The target was a 3',5'-cyclic-nucleotide phosphodiesterase from Pseudomonadota.

Target sequence: MKRLFTAMASAALFAAAGSAMAQEEYNTVPAGDAQYRQCLTRVNNLYTGGDERSPIRGQNKAQAYCTCLWNETPEDFKGNLSKFADSERGKKLDRICTKYSAWD

Starting nanobody, numbered sequentially rather than by an antibody scheme: QLQLVESGGGLVQPGGSLRLSCEASGSTAIILLMAWYRQAPGKQRELVAWITYGGKTKYADSVKGRFTISRDNAKNTVYLQMNSLRPEDTAIYYCAALTFRRGVLYLHWGKGTPVTVSS

Here is the predicted structure of the unmutated complex.
Amino acid sequence: MKRLFTAMASAALFAAAGSAMAQEEYNTVPAGDAQYRQCLTRVNNLYTGGDERSPIRGQNKAQAYCTCLWNETPEDFKGNLSKFADSERGKKLDRICTKYSAWD
Amino acid sequence: QLQLVESGGGLVQPGGSLRLSCEASGSTAIILLMAWYRQAPGKQRELVAWITYGGKTKYADSVKGRFTISRDNAKNTVYLQMNSLRPEDTAIYYCAALTFRRGVLYLHWGKGTPVTVSS
Repeated sequence: MKRLFTAMASAALFAAAGSAMAQEEYNTVPAGDAQYRQCLTRVNNLYTGGDERSPIRGQNKAQAYCTCLWNETPEDFKGNLSKFADSERGKKLDRICTKYSAWD
Repeated sequence: QLQLVESGGGLVQPGGSLRLSCEASGSTAIILLMAWYRQAPGKQRELVAWITYGGKTKYADSVKGRFTISRDNAKNTVYLQMNSLRPEDTAIYYCAALTFRRGVLYLHWGKGTPVTVSS
């Protein structure tokens, strides 16, 4: 049986404004990234409420927190992002990303 | 309301350098990301570079190795060091800032600073 519809999702791929792209990129969950996944595992093991809705559309609190840390943690840091956020160097980022995710 | 003021644009010869500055003022909201965009006559506005509060950067392929974005969080100021300038870098350069407040992301724009690269 032939498919009768063309992929009309082509309009969704069109990034109209650069501002939309920057905002969208910051909100994008880096699902395949190892540091992101390790962050999710650690925060969900240590804390409750990570599966609750965040203010960030399409993301729960754990996802928003770890996406924020992924964007904000220095690129040369290769460890667990959640452990970095617990360190003295990462305390400010912990506060920023807690606020971003509304986790508390 | 957050205000973004660009400076440092001008006329420069090919191979020359310019340093753009953009200072954000008028809000206590955390600025997550600051960016430079540019728009040449007859073209769409395009990303040049961005930098997050924590210092992570991204560059357009056309400027990698020639442009460097940096940020001073204490001054809420972003810089763009532009080296080895080419005529195709001619554009109006816009500063942008992504803020977060009460669960909402806001993208703010400056008025732009023109850069002309010509002999």

All structures and binding effects described here were predicted by a model, and none is an experimental finding.

The first design made the substitution Ile30Met in the binder's CDR1, where isoleucine grazed target Ile96. Computed binding was essentially unchanged, so the starting nanobody remained the current lead, the base for each design until another bettered it. Methionine rested more fully against Ile96, but that contact apparently added little.

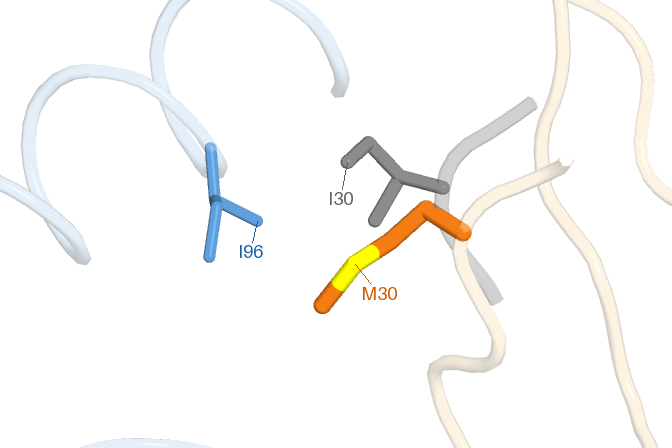
Ile30Met beside target Ile96, with the old side chain gray, the new one orange and the target blue. Dashes in these pictures mark polar contacts in a single prediction; only those that persist from model to model count as bonds in the text.

Ile30Val shortened the same side chain beside target Ile96. It was predicted to be neutral. Valine also just brushed Ile96, suggesting that this peripheral position tolerated hydrophobic residues of different sizes.

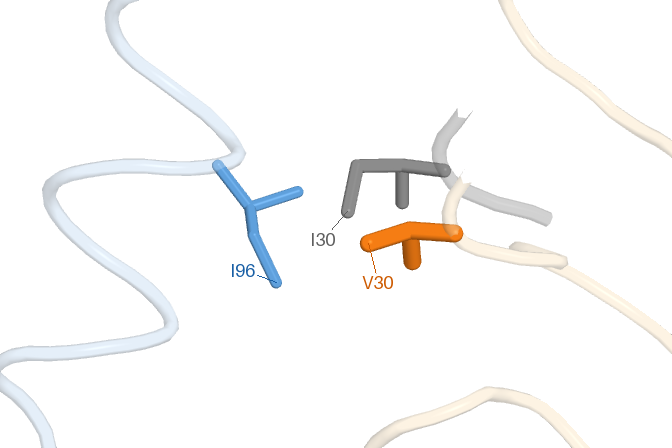
Ile30Val with target Ile96.

The next design combined Gly54Asn and Lys56Leu in CDR2 with Leu107Asn in CDR3. The Gly54 backbone had hydrogen-bonded to target Glu72, Lys56 had lain against target Trp70 and Asn71 while bonding to the Trp70 backbone, and Leu107 had grazed target Gln23. Predicted affinity fell sharply. The model found no reliable binding arrangement, so new contacts could not be read. Disrupted CDR2 hydrogen bonds were a plausible cause, though no single substitution could be blamed.

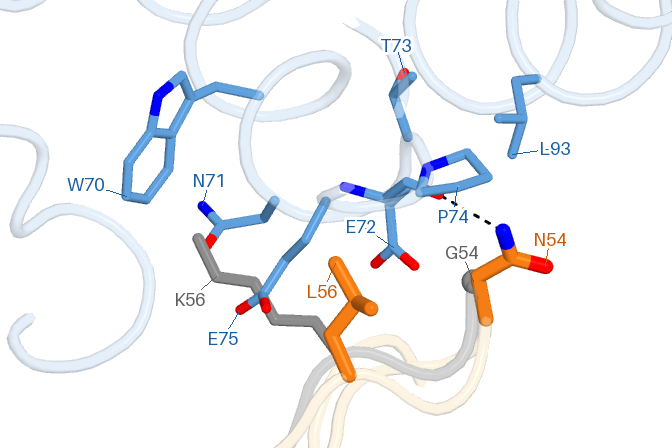
Lys56Leu and Gly54Asn with target residues Trp70 through Glu75 and Leu93.

Tyr53Val replaced a CDR2 residue that touched target Lys92, Leu93 and Ile96 and bonded through its backbone to target Glu72. The design scored below the current lead. Valine kept the backbone bond but lost Leu93, and new contacts by binder Ile30 and Thr52 apparently could not replace the ring's reach.

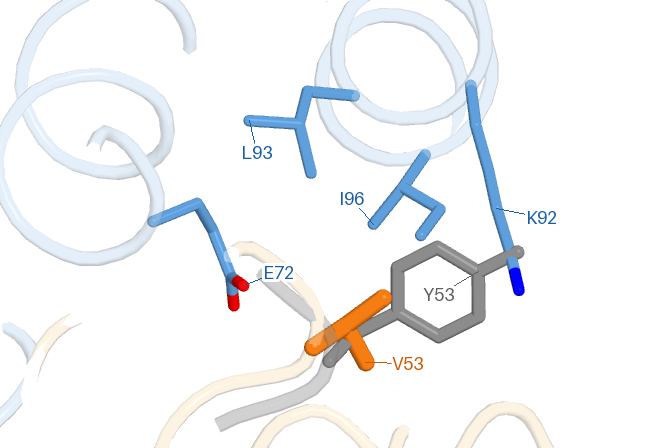
Tyr53Val among target Glu72, Lys92, Leu93 and Ile96.

In CDR3, Leu98Tyr changed a residue lying against target Gln23 and Tyr26. Computed binding went up, and this design became the current lead. Tyrosine settled on target Ala22 and the binder shifted: its Phe100 reached target Ile96, its Arg102 met target Pro55, and its Gly103 formed a backbone-to-backbone hydrogen bond with target Tyr100. The gain probably came from this reseating of the loop.

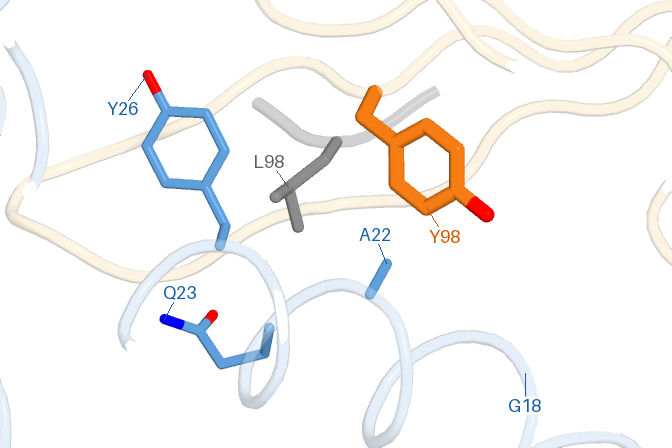
Leu98Tyr with target Gly18, Ala22, Gln23 and Tyr26.

Leu32Tyr enlarged a CDR1 residue that touched two target rings, Tyr26 and Tyr100. It came out far behind in the prediction. The new tyrosine bonded to the backbone of target Ile96 but left Tyr26, and the binder moved, trading several other contacts. The ring may have been too bulky for the space leucine filled.

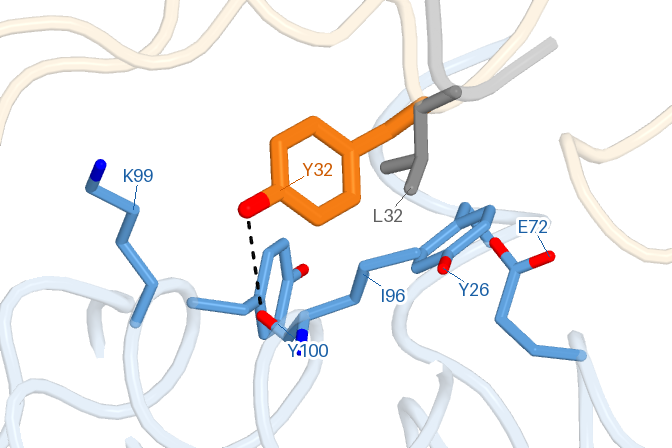
Leu32Tyr near target Tyr26, Ile96 and Tyr100.

Next door, Leu33Phe altered a side chain resting on target Tyr26. Predicted affinity dropped steeply. Phenylalanine added contacts with target Ala22 and Gln23, but binder Arg102 lost its contact and Gly103 its hydrogen bond. Extra bulk here seemed to come at the expense of CDR3.

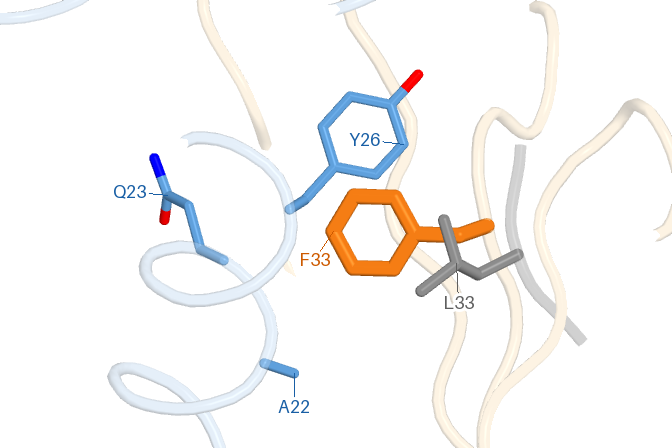
Leu33Phe with target Ala22, Gln23 and Tyr26.

Tyr98Phe removed only the hydroxyl from the binder tyrosine on target Ala22. This was predicted to be strongly deleterious. The ring now touched target Gln23, and the contacts that binder Phe100, Arg102 and Gly103 had gained with Leu98Tyr disappeared. The hydroxyl therefore appeared to matter for seating the loop.

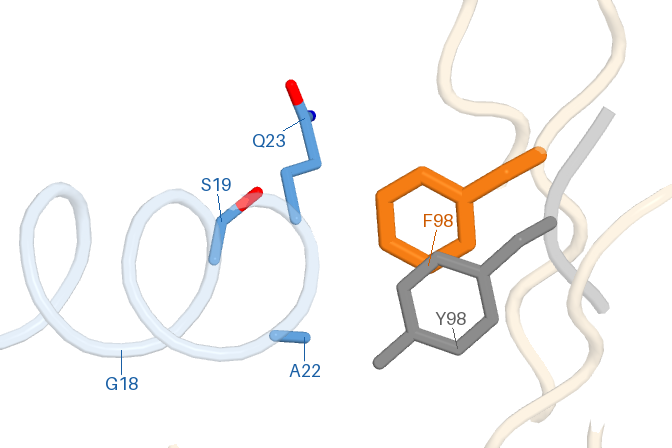
Tyr98Phe beside target Gly18, Ser19, Ala22 and Gln23.

Phe100Leu, Leu105Thr and Leu107Asp were made together in CDR3. On the target, Phe100 had touched Ile96, Lys99 and Tyr100, Leu105 had touched Ala22 and Gln23, and Leu107 had skimmed Ser19. The design scored above the current lead and replaced it. In a shifted pose, Leu100 kept target Lys99 and Tyr100, Thr105 met that same tyrosine, and Asp107 hydrogen-bonded to the backbone of target Gln23. A polar residue may have suited that backbone better than leucine, but the three effects could not be separated.

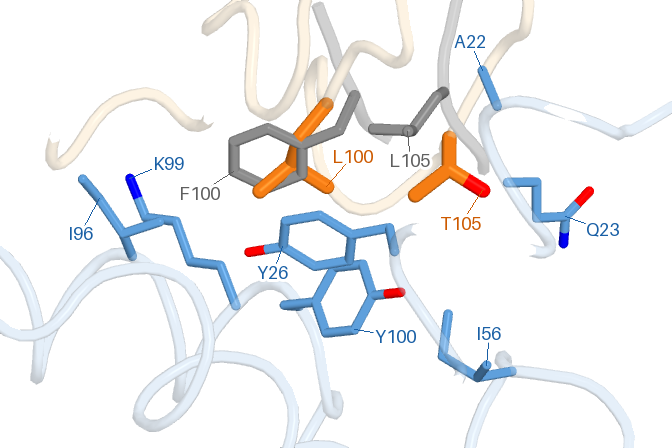
Phe100Leu and Leu105Thr with target Ala22, Gln23, Ile96, Lys99 and Tyr100.

Arg101Leu changed a CDR3 residue with no lasting contact to the target. Predicted affinity rose, and the substitution was carried forward. Leucine made no stable contact either, but binder Asp107 gained target Ala20 and a bond to the Ala22 backbone, while framework Trp109 bonded to the backbone of target Ser19. The benefit was presumably indirect, perhaps through loop shape.

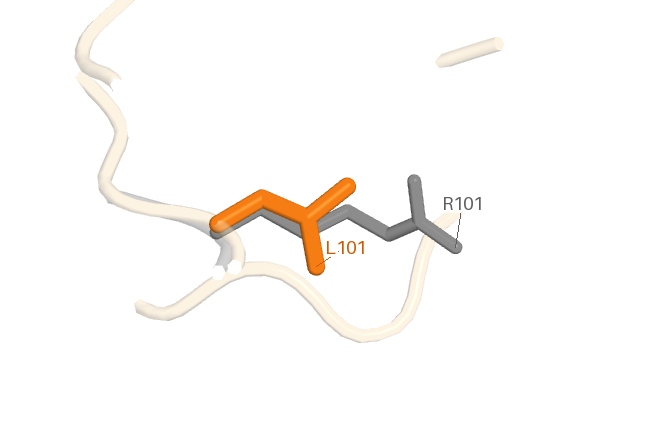
Arg101Leu, with no target residue near enough to be drawn.

Leu32Arg put a charge where leucine touched target Tyr26 and Tyr100. Computed binding went down sharply. Arginine still reached both rings, but the binder shifted, its Tyr98 left target Tyr26, and its framework Tyr37 lost a bond to the backbone of target Met21. A long, charged side chain probably fitted this aromatic patch poorly.

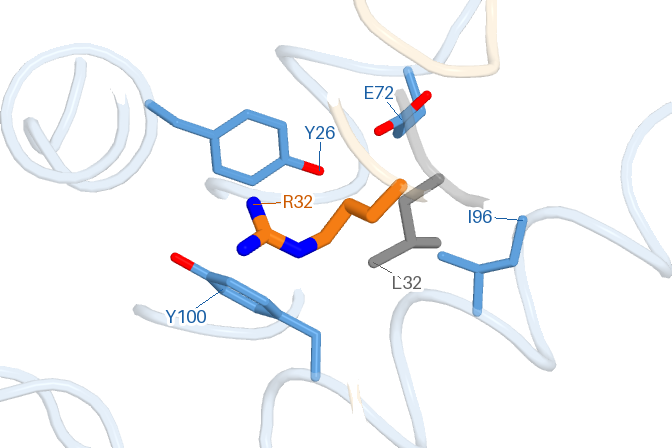
Leu32Arg among target Tyr26, Glu72, Ile96 and Tyr100.

Tyr98Leu, Leu100Phe and Thr105Leu restored three starting residues. By now Tyr98 touched target Ala22, Gln23, Tyr26 and Tyr100 and hydrogen-bonded to target Asn27 and Tyr100, while Leu100 and Thr105 both leaned on target Tyr100. The design came out behind in the prediction. The restored residues made plenty of contacts, but Leu98 could not supply tyrosine's hydrogen bonds, and binder Tyr37 and Trp109 lost theirs. Those losses offered a likely reason, without isolating any one substitution.

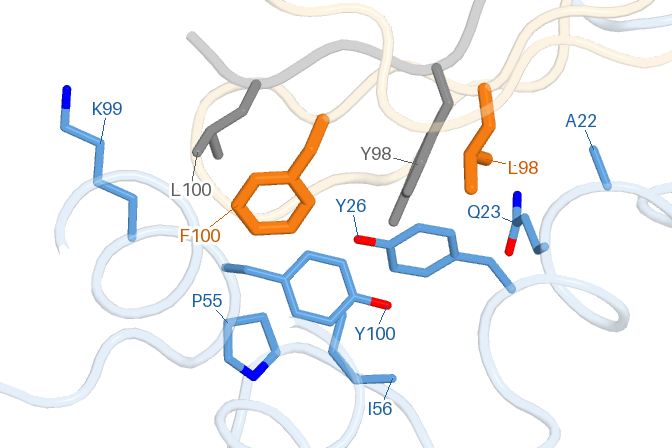
Tyr98Leu and Leu100Phe with target Ala22, Gln23, Tyr26, Lys99 and Tyr100.

Leu32Val placed a smaller hydrophobic residue against target Tyr26 and Tyr100. It scored far below the current lead. Valine touched both rings, yet in the binder's framework Tyr37 moved from target Met21 to Gly18, and Leu47 lost target Glu25. Keeping the rings in contact with a shorter side chain may have strained the fit elsewhere.

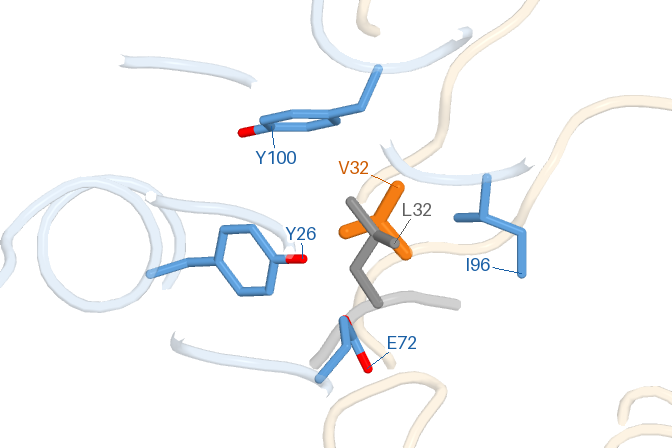
Leu32Val near target Tyr26, Glu72, Ile96 and Tyr100.

In CDR2, Thr52Asp replaced a threonine that hydrogen-bonded to target Glu72 and to the backbone of target Asn71. A large fall in predicted affinity followed. Aspartate still touched Asn71 but made neither bond, and binder Asp107 also lost contacts. The likely cause was that a carboxylate cannot donate hydrogen bonds as a hydroxyl does, and would repel Glu72.

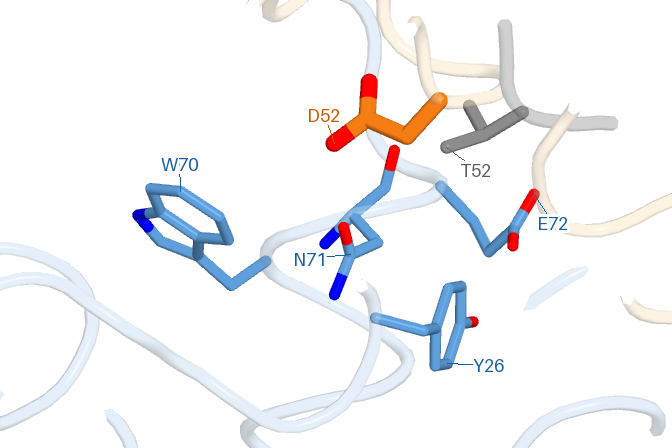
Thr52Asp with target Tyr26, Trp70, Asn71 and Glu72.

Leu32His offered target Tyr26 and Tyr100 a polar ring in place of leucine. The substitution was predicted to be deleterious. Histidine bonded to target Gln23 but lost Tyr100, and the shifted binder gave up framework contacts with target Met21 and Glu25. A new hydrogen bond seemingly could not make up for leucine's fit.

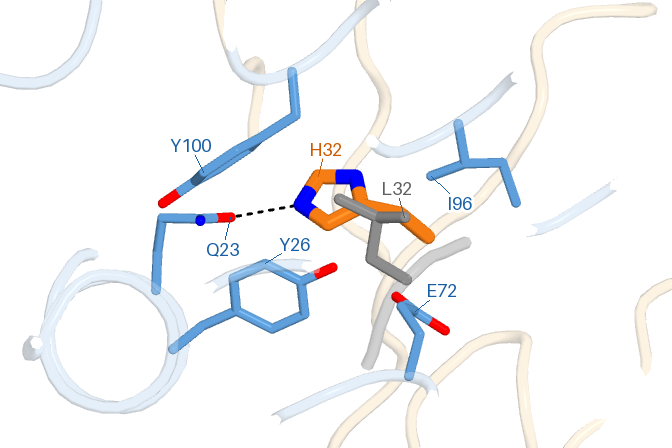
Leu32His beside target Gln23, Tyr26 and Tyr100.

Another design combined Lys58Glu in CDR2 with Ala96Thr and Gly103Asn in CDR3. Lys58 had formed a salt bridge with target Glu25, Ala96 had brushed target Ala22, and Gly103 had grazed target Pro55 and Lys99. Computed binding went down. The salt bridge vanished, Thr96 stayed marginal, Asn103 rested on Lys99, and binder Trp109 lost its hydrogen bond. Charge reversal near Glu25 was a plausible cause, though it was not tested alone.

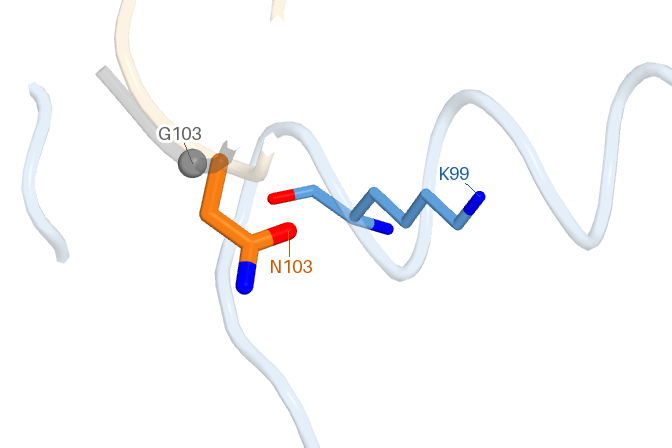
Gly103Asn with target Lys99.

Leu33Ile changed only the branching of the side chain on target Tyr26. It scored below the current lead. Isoleucine kept Tyr26 and added target Ala22, while binder Tyr98 lost Ala22 and binder Tyr37 lost its bond to target Met21. As with phenylalanine, reaching Ala22 from here may have disturbed neighbouring contacts.

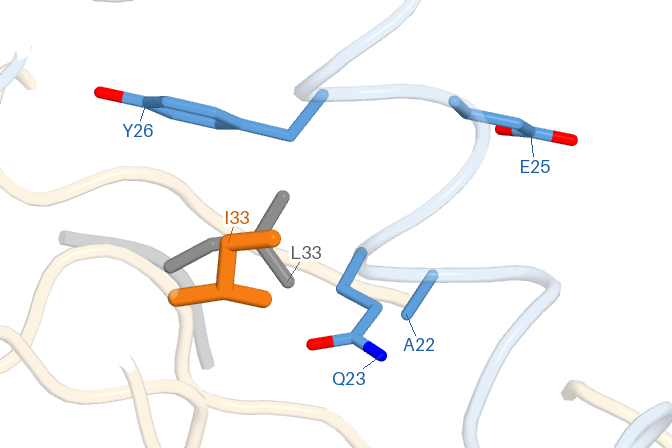
Leu33Ile among target Ala22, Gln23, Glu25 and Tyr26.

Leu100Tyr changed the binder leucine that lay against the target's own Tyr100. The design came out far behind in the prediction. That contact survived, but the pose moved, taking binder Tyr37 from target Met21 to Gly18 and binder Leu47 from target Glu25 to Ala22. The larger side chain may have pushed the binder out of position.

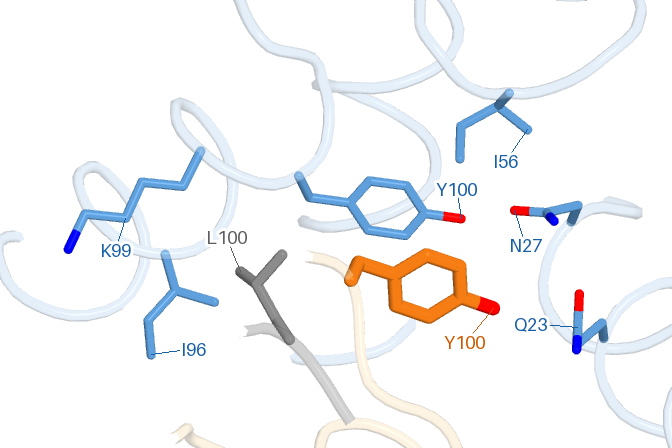
Binder Leu100Tyr with target Gln23, Asn27, Lys99 and Tyr100.

The best design overall carried Leu98Tyr, Phe100Leu, Arg101Leu, Leu105Thr and Leu107Asp, all in CDR3. Its computed binding was far above that of the starting nanobody, and its interface was modelled with confidence.

Final sequence: QLQLVESGGGLVQPGGSLRLSCEASGSTAIILLMAWYRQAPGKQRELVAWITYGGKTKYADSVKGRFTISRDNAKNTVYLQMNSLRPEDTAIYYCAAYTLLRGVTYDHWGKGTPVTVSS

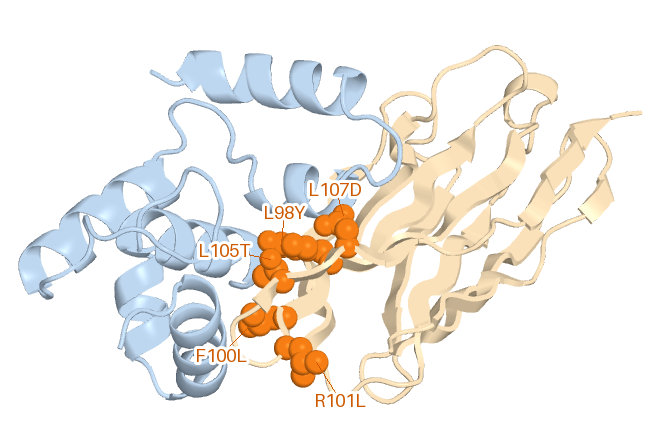
The final complex, with the target pale blue, the binder pale orange and side chains that differ from the start shown as orange spheres.

Against this target, the predictions favored a close fit around its Tyr26 and Tyr100. On the binder, that meant leucine at 32 and 33, where every replacement did worse, and tyrosine at 98, with its hydroxyl available to target Asn27 and Tyr100. They favored binder Leu100, Thr105 and Asp107 as a group, with Asp107 and framework Tyr37 and Trp109 bonding to the target backbone between Ser19 and Gln23. Leucine was preferred to arginine at 101 despite making no stable contact, while position 30 accepted isoleucine, methionine or valine.

In CDR2, the predictions favored a hydrogen-bond donor, Thr52, facing target Glu72, and a large ring, Tyr53, against target Lys92 and Ile96. Combined substitutions gave less direct support for keeping binder Gly54, Lys56 and Lys58. The changes to avoid were acidic residues facing target Glu72 and probably Glu25, tyrosine at binder position 100, and altered size or branching at 32 and 33, where even added local contacts came with lower predicted affinity.